# Editing a minibinder against a PPOX class oxidoreductase

The target is a TIGR03668 family PPOX class F420-dependent oxidoreductase from the Terrabacteria group.

Target sequence: MPTLAPEEARRRFASATVAYLATLRADGTAALVPIVFEVIGDRVVSLIDPKPKRTPELARLRHIARDPRVALLVDHYEDDWELLWWARAEGVARVVGEGPEREEAMRRLRSKYPQYEALDDPFGDAIVVQVARWSGWSAS

Starting binder: SEELKKELKKVFDKAFRDFIKMMAKMQKEAVESGSEDAEDEVAVIHTHMMAVFPKIYKAVFEN

Here is the predicted structure of the unmutated complex.
Amino acid sequence: MPTLAPEEARRRFASATVAYLATLRADGTAALVPIVFEVIGDRVVSLIDPKPKRTPELARLRHIARDPRVALLVDHYEDDWELLWWARAEGVARVVGEGPEREEAMRRLRSKYPQYEALDDPFGDAIVVQVARWSGWSAS
Amino acid sequence: SEELKKELKKVFDKAFRDFIKMMAKMQKEAVESGSEDAEDEVAVIHTHMMAVFPKIYKAVFEN
Repeated sequence: MPTLAPEEARRRFASATVAYLATLRADGTAALVPIVFEVIGDRVVSLIDPKPKRTPELARLRHIARDPRVALLVDHYEDDWELLWWARAEGVARVVGEGPEREEAMRRLRSKYPQYEALDDPFGDAIVVQVARWSGWSAS
Repeated sequence: SEELKKELKKVFDKAFRDFIKMMAKMQKEAVESGSEDAEDEVAVIHTHMMAVFPKIYKAVFEN
């Protein structure tokens, strides 16, 4: 049965360490970048890494500010084709600064990526995706 | 031993801090260049390295 129920797609999505984030450019084409992330309920969160003072706006942040629609994909590819799967999250992204939502994202990301404990400085803004639809596919 | 793990953690933490400083510098230069390709390169390097660190951390400090 190839189609995953939404809850299973979310579970598999959450199990991955890397996701690919699609944002919309002004001309309607997609930009794709890999990200690290965590899943909190029906949200996917990612933090912008610590940066030097005043850094120009990232392309993906400009894209989200103009059009917040995003999609994310994770996949599991290996030689045993019976174990192939992918999962997708579709929704709208927000960029959030200091506050409880960013603190929660930071706490969860530090748990998933414990190397973050070595950093003294706060992270930059968070990208928070409110997921409207989880979908996926599995070979078995 | 606990003493060995403590020393290894100091080395690991310093390497990670140095990596993050380098990534921040590369990202600033990439954004200032106006090139999305440059930003993509930084994102690829950062993401792949971030995905590897939890595996190292678990293998060294939790087992």

Every structure and change in binding described here is computed, not measured.

## 1. Positions 17 and 27

What happens if we change the binder's arginine 17 to glycine and glutamine 27 to arginine? Predicted binding is about the same, so the starting design stays. Arg27 keeps the contact with target Leu58 and adds a salt bridge to target Asp49, but binder His46 loses its hydrogen bond to that aspartate. Gly17 also gives up the hydrogen bond to the backbone of target Ala118. Gains and losses may cancel.

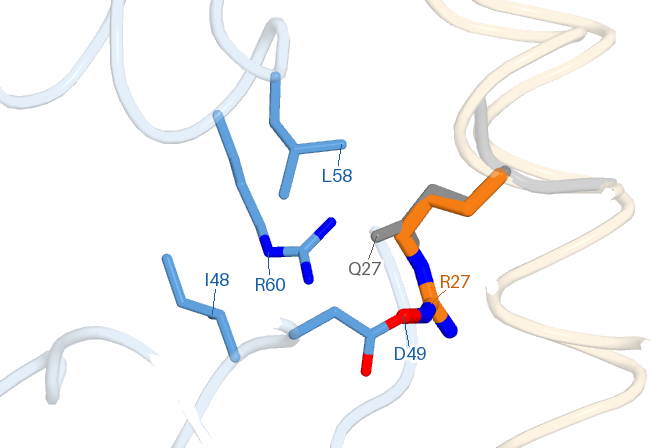
Binder glutamine 27 to arginine near target Asp49 and Leu58, with the old side chain gray, the new one orange and target residues blue. Each close-up shows one of several predicted models, with close polar atoms joined by dashes; the text goes by what most predictions agree on, which may be fewer bonds.

## 2. Positions 17, 39 and 46

How about arginine 17 to leucine, glutamate 39 to aspartate and histidine 46 to phenylalanine? This mutant scores below the start and cannot be placed reliably on the target. The original residues hydrogen-bond to the target at Ala118, Ala59 and Asp49, respectively. Leucine and phenylalanine side chains cannot make such bonds, which may contribute.

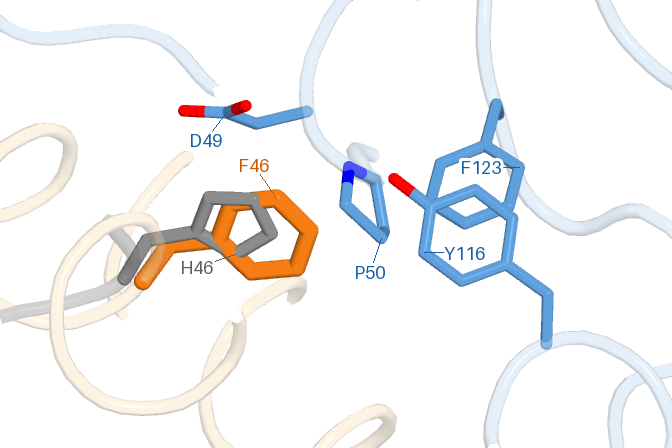
Binder histidine 46 to phenylalanine, with target Asp49, Pro50, Tyr116 and Phe123.

## 3. Positions 12 and 28

What do phenylalanine 12 to tyrosine and lysine 28 to tyrosine do in the first helix? The mutant is predicted to bind better and becomes the best design so far. Tyr12 rests against target Gln115, where phenylalanine had no steady contact, and binder Lys9 gains a salt bridge to target Glu117. Tyr28 only grazes target Thr55, whereas lysine lay against both it and Pro52. The contacts point toward position 12, though neither edit is tested alone.

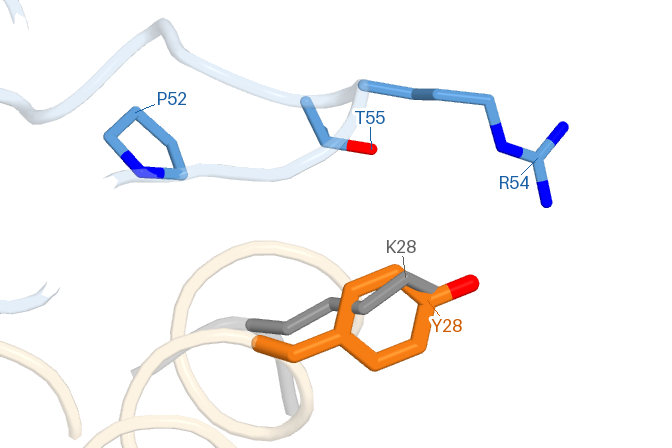
Binder lysine 28 to tyrosine, with target Pro52, Arg54 and Thr55.

## 4. Positions 20 and 23

Does the same helix benefit from isoleucine 20 to glutamine and methionine 23 to arginine? No, predicted binding is worse. Both new residues engage target Asp49, Gln20 by a hydrogen bond and Arg23 by a salt bridge, while binder positions 23 and 24 lose contact with target Pro50. Polar groups must shed water to enter an interface, and the new bonds may not repay that cost.

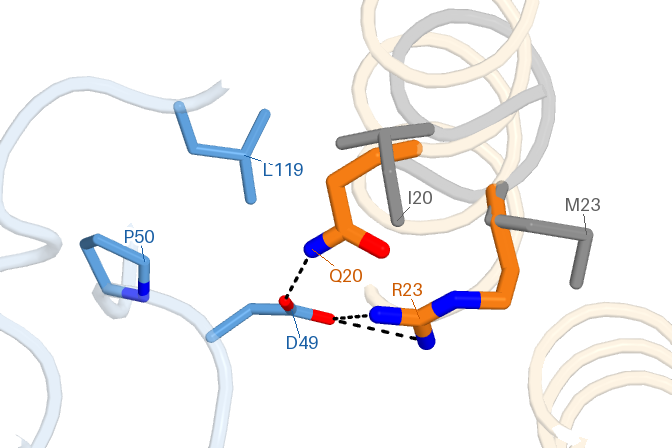
Binder isoleucine 20 to glutamine and methionine 23 to arginine, with target Asp49, Pro50 and Leu119.

## 5. Positions 13, 27 and 47

What follows from aspartate 13 to tyrosine, glutamine 27 to phenylalanine and threonine 47 to histidine? The mutant scores far below the best design so far, with no dependable bound structure. Binder Thr47 had nestled against target Val18, Pro34 and Ile35, hydrogen-bonding to the Pro34 backbone. A ring may not fit there, but the other edits, beside target Ala118 and Leu58, could also be responsible.

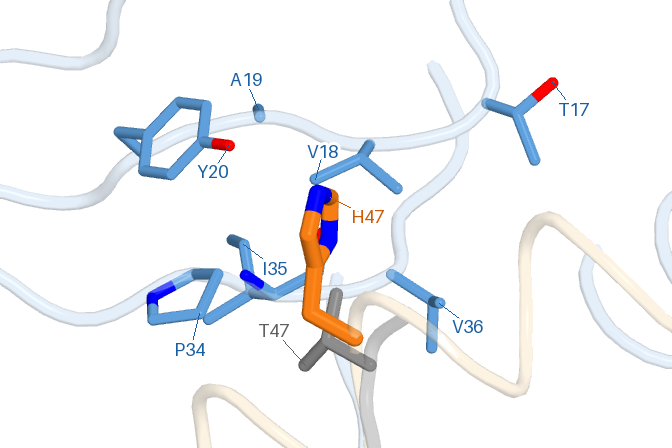
Binder threonine 47 to histidine, laid onto the earlier design's pose, with target Val18, Pro34 and Ile35.

## 6. Positions 39 and 57

Do two conservative edits, glutamate 39 to aspartate and tyrosine 57 to phenylalanine, matter? They do: the mutant is predicted to bind worse. Binder Glu39 lies against target Leu58 and hydrogen-bonds to the Ala59 backbone, and aspartate seems too short for either. Phe57 gains contact with target Pro114, but binder Lys9 loses its salt bridge.

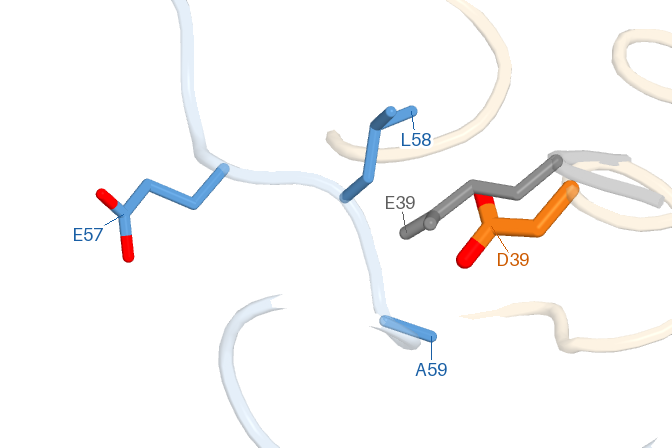
Binder glutamate 39 to aspartate, with target Glu57, Leu58 and Ala59.

## 7. Positions 46 and 54

And histidine 46 to tryptophan with proline 54 to leucine, in the second helix? Predicted binding is far better, and both edits are carried forward. Trp46 preserves the hydrogen bond to target Asp49 while its larger ring reaches Pro50, Tyr116 and Phe123. Leu54 meets target Tyr113 and Pro114, where proline touched Gln115. Replacing proline may also steady the helix by restoring a backbone hydrogen-bond donor.

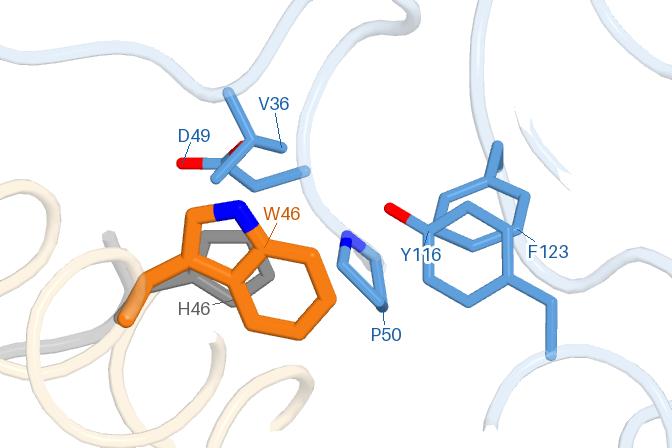
Binder histidine 46 to tryptophan, with target Asp49, Pro50, Tyr116 and Phe123.

## 8. Positions 28 and 54

Where do tyrosine 28 to lysine and leucine 54 to glutamine leave us? About level with the best design so far, which stays. Lys28 touches target Pro52 and Thr55, as tyrosine does in that design. Gln54 still rests on target Tyr113 and trades Pro114 for hydrogen bonds to Thr17 and the Lys112 backbone. This site appears to accept a polar side chain that finds partners.

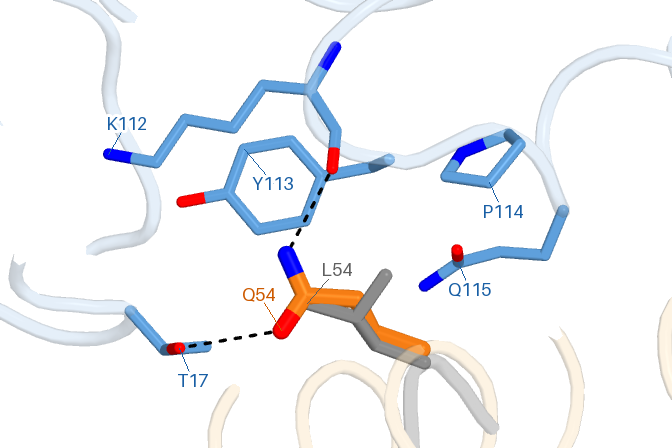
Binder leucine 54 to glutamine, with target Thr17, Lys112 and Tyr113.

## 9. Positions 12, 13 and 54

What would you expect from tyrosine 12 to tryptophan, aspartate 13 to arginine and leucine 54 to alanine? This mutant is predicted to bind far worse. Ala54 loses leucine's hold on target Tyr113 and Pro114, plausibly because it is too small. Arg13 pairs with target Glu117, but binder Lys9 loses that same partner. Similarly, Trp12 gains target Ala118 while binder Arg17 lets go of it.

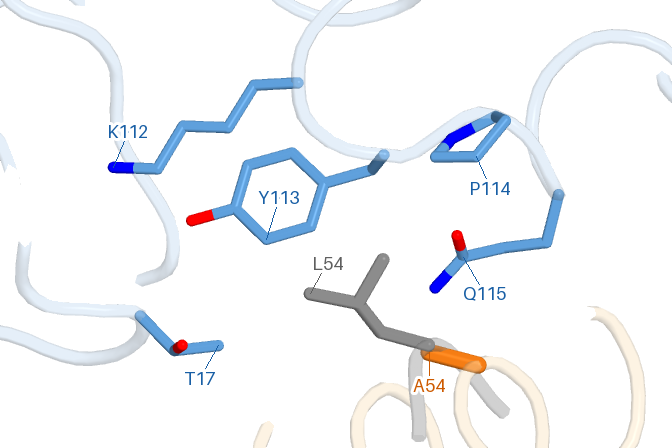
Binder leucine 54 to alanine, with target Tyr113, Pro114 and Gln115.

## 10. Positions 20 and 46

How do isoleucine 20 to leucine and tryptophan 46 to tyrosine fare? The pair scores below the best design so far. Tyr46 stays against target Asp49 and Pro50, but lacks the hydrogen bond to Asp49 and no longer reaches Tyr116 or Phe123. Leu20 loses target Pro122. Keeping an aromatic ring at binder position 46 evidently does not guarantee the same contacts.

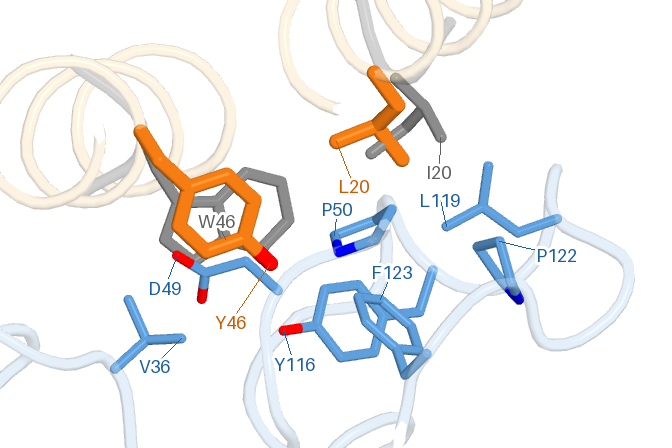
Binder tryptophan 46 to tyrosine and isoleucine 20 to leucine, with target Asp49, Tyr116, Pro122 and Phe123.

## 11. Positions 28, 43 and 50

What if we change tyrosine 28 to asparagine, alanine 43 to serine and methionine 50 to alanine? Binding is predicted to worsen. Binder Met50 fits among target Val36, Tyr113, Gln115 and Tyr116, whereas alanine retains only the backbone hydrogen bond to Gln115. That lost packing is the likeliest cause, since Asn28 keeps its neighbors and Ser43 exchanges contact with target Pro34 for hydrogen bonds to Asp49 and Arg60.

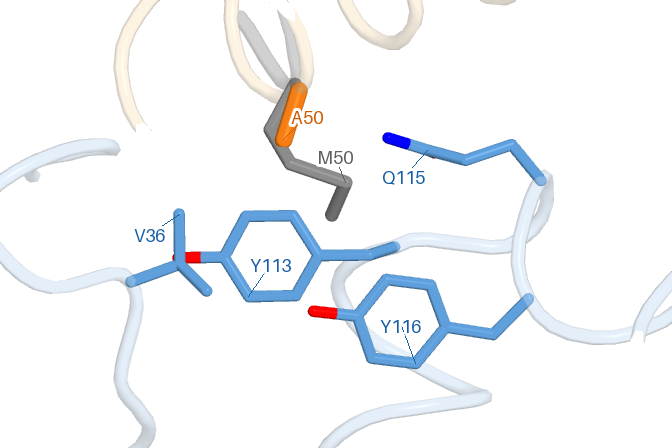
Binder methionine 50 to alanine, with target Val36, Tyr113, Gln115 and Tyr116.

## 12. Positions 13 and 36

Is anything gained by aspartate 13 to glutamate and glutamate 36 to methionine? No, the mutant scores below the best design so far. Glu13 touches target Ala118 just as aspartate does. Met36 remains against target Ala59 but forfeits the salt bridge to Arg25 and the hydrogen bond to His63, suggesting that this patch prefers a carboxylate.

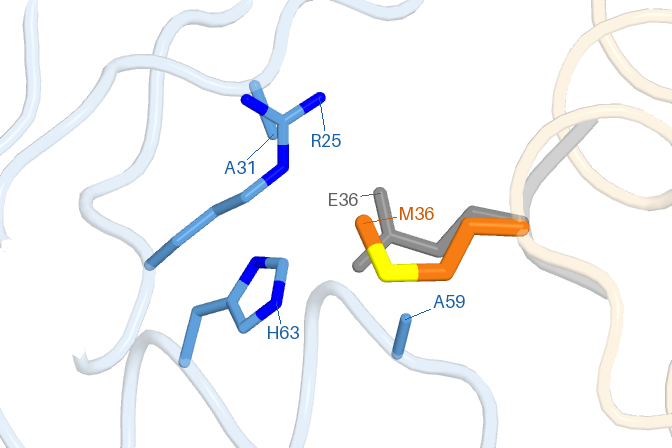
Binder glutamate 36 to methionine, with target Arg25, Ala59 and His63.

## 13. Positions 39 and 54

What about edits that preserve size, glutamate 39 to glutamine and leucine 54 to isoleucine? The mutant is predicted to bind worse. Gln39 keeps glutamate's contacts, while Ile54 holds target Tyr113 but loses Pro114. Isoleucine branches closer to the backbone, which may spoil the fit. Binder Lys9 also loses its salt bridge, so the cost may be spread out.

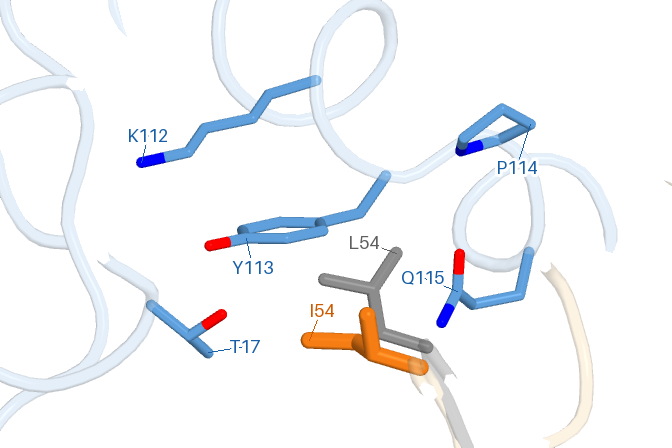
Binder leucine 54 to isoleucine, with target Tyr113 and Pro114.

## 14. Positions 16, 40 and 47

How does the design respond to phenylalanine 16 to tyrosine, aspartate 40 to glutamate and threonine 47 to arginine? It scores far below the best design so far. Tyr16 adds target Ala118 and Glu40 forms a salt bridge to target Arg25, but Arg47 loses target Ile35 and Val36. Several first-helix contacts with target residues 50 to 52 also disappear. Arginine may be too bulky here, though the contacts do not fully explain so large a drop.

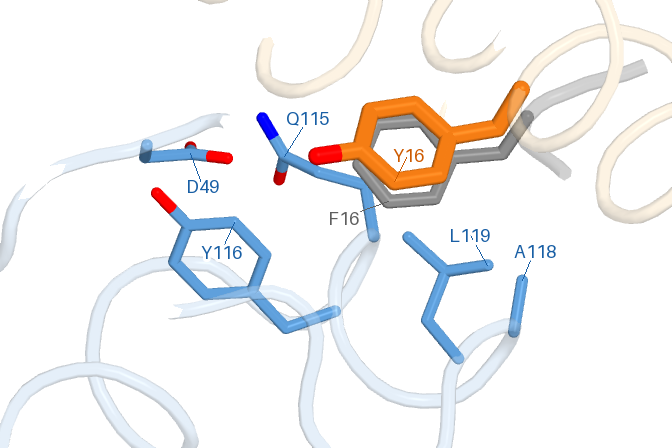
Binder phenylalanine 16 to tyrosine, with target Gln115, Tyr116, Ala118 and Leu119.

## 15. Positions 28, 32 and 46

What comes of tyrosine 28 to lysine, glutamate 32 to leucine and tryptophan 46 to lysine? The mutant scores above the best design so far, and all three edits are kept. Lys46 gives up tryptophan's broad packing for a salt bridge to target Asp49. Leu32 touches target Thr55 instead of Pro56, and Lys28 keeps tyrosine's neighbors. Binder Thr47 also regains its hydrogen bond to target Pro34. Charge pairing may outweigh the lost packing, but no edit is isolated.

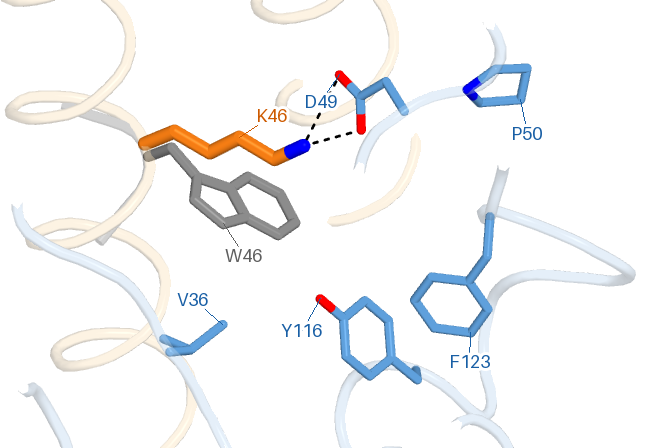
Binder tryptophan 46 to lysine, with target Asp49, Pro50, Tyr116 and Phe123.

## 16. Positions 31 and 53

Do valine 31 to arginine and phenylalanine 53 to valine help? Predicted binding gets worse. Where valine touched only target Pro56, Arg31 hydrogen-bonds to its backbone and lies along Lys51, Pro52, Thr55 and Leu58. The smaller Val53 still meets target Gln115, while binder Tyr57 loses a hydrogen bond to target Glu117. These mixed changes offer no clear explanation.

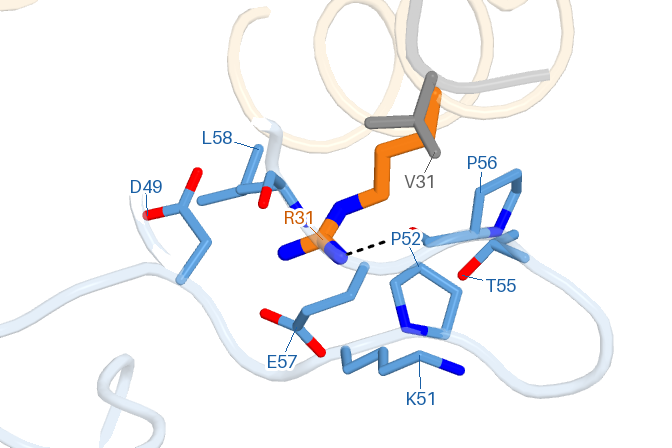
Binder valine 31 to arginine, with target Lys51, Pro52, Thr55, Pro56 and Leu58.

## 17. Positions 54 and 62

What is the effect of leucine 54 to proline with glutamate 62 to methionine? This mutant is predicted to bind far worse. Pro54 touches target Pro114 and Gln115 but not Tyr113, which binder Met50 loses too. Binder position 62 hardly meets the target either way, so a proline disturbing the helix is the more plausible cause.

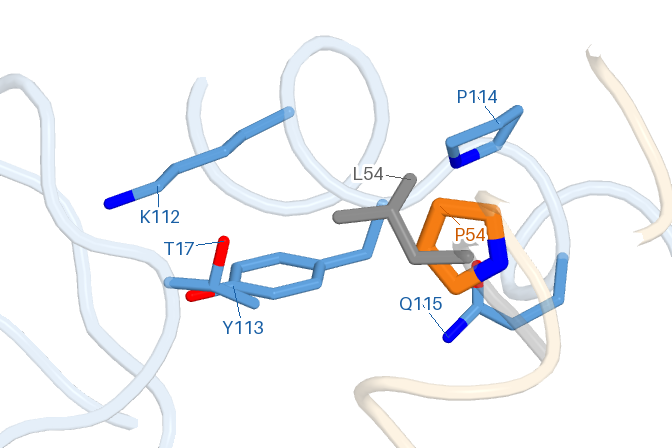
Binder leucine 54 to proline, with target Tyr113, Pro114 and Gln115.

## 18. Positions 36 and 46

Which way do glutamate 36 to alanine and lysine 46 to glutamate move the prediction? The mutant scores below the best design so far. Ala36 loses touch with target Arg25 and Ala59, and Glu46 places a negative charge beside target Asp49. Each edit removes a salt bridge, and the second probably adds repulsion.

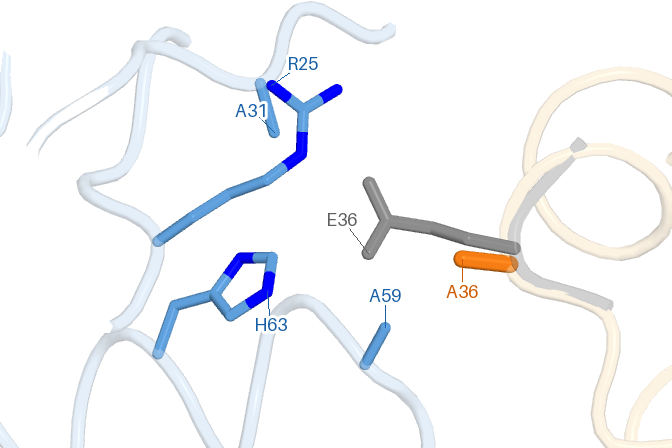
Binder glutamate 36 to alanine, with target Arg25, Ala59 and His63.

## What this target wants from a binder

The best design overall is mutant 15, predicted to bind far better than the start, with a confidently modelled interface. Its net edits are phenylalanine 12 to tyrosine, glutamate 32 to leucine, histidine 46 to lysine and proline 54 to leucine.

Final binder: SEELKKELKKVYDKAFRDFIKMMAKMQKEAVLSGSEDAEDEVAVIKTHMMAVFLKIYKAVFEN

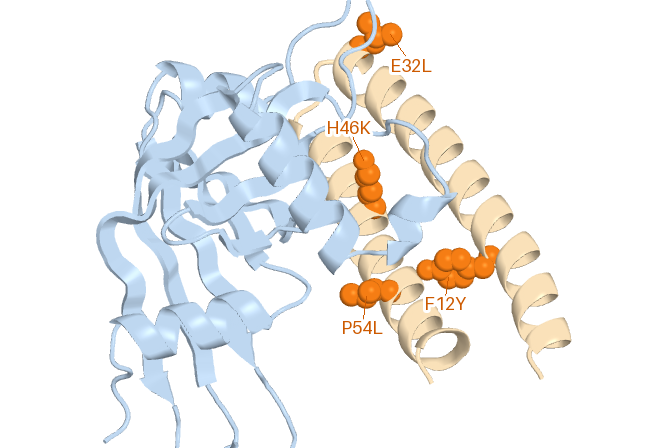
The whole final complex, with the target pale blue, the binder pale orange and side chains that differ from the start as orange spheres.

Because the edits come in groups, preferences at single positions are inferences. The predictions favor a side chain at binder position 46 that bonds to target Asp49: lysine in the best design, or tryptophan with its added packing. They also favor binder Glu36 opposite target Arg25, and Glu39, which is long enough to reach the backbone of target Ala59.

For packing, they favor a compact Thr47 against target Val18, Pro34 and Ile35, a long nonpolar Met50 among target Val36, Tyr113 and Tyr116, and Leu54 on target Tyr113 and Pro114, with glutamine a comparable option at 54. From the binder's first helix, Tyr12, Phe16 and Ile20 together cover target Gln115, Tyr116 and Leu119.

In the binder, the predictions disfavor proline, alanine or isoleucine at 54, bulk at 47, a small residue at 50, an acid at 46 and loss of the acid at 36. They also give little reward for new polar bonds bought by replacing the nonpolar residues at 20 and 23.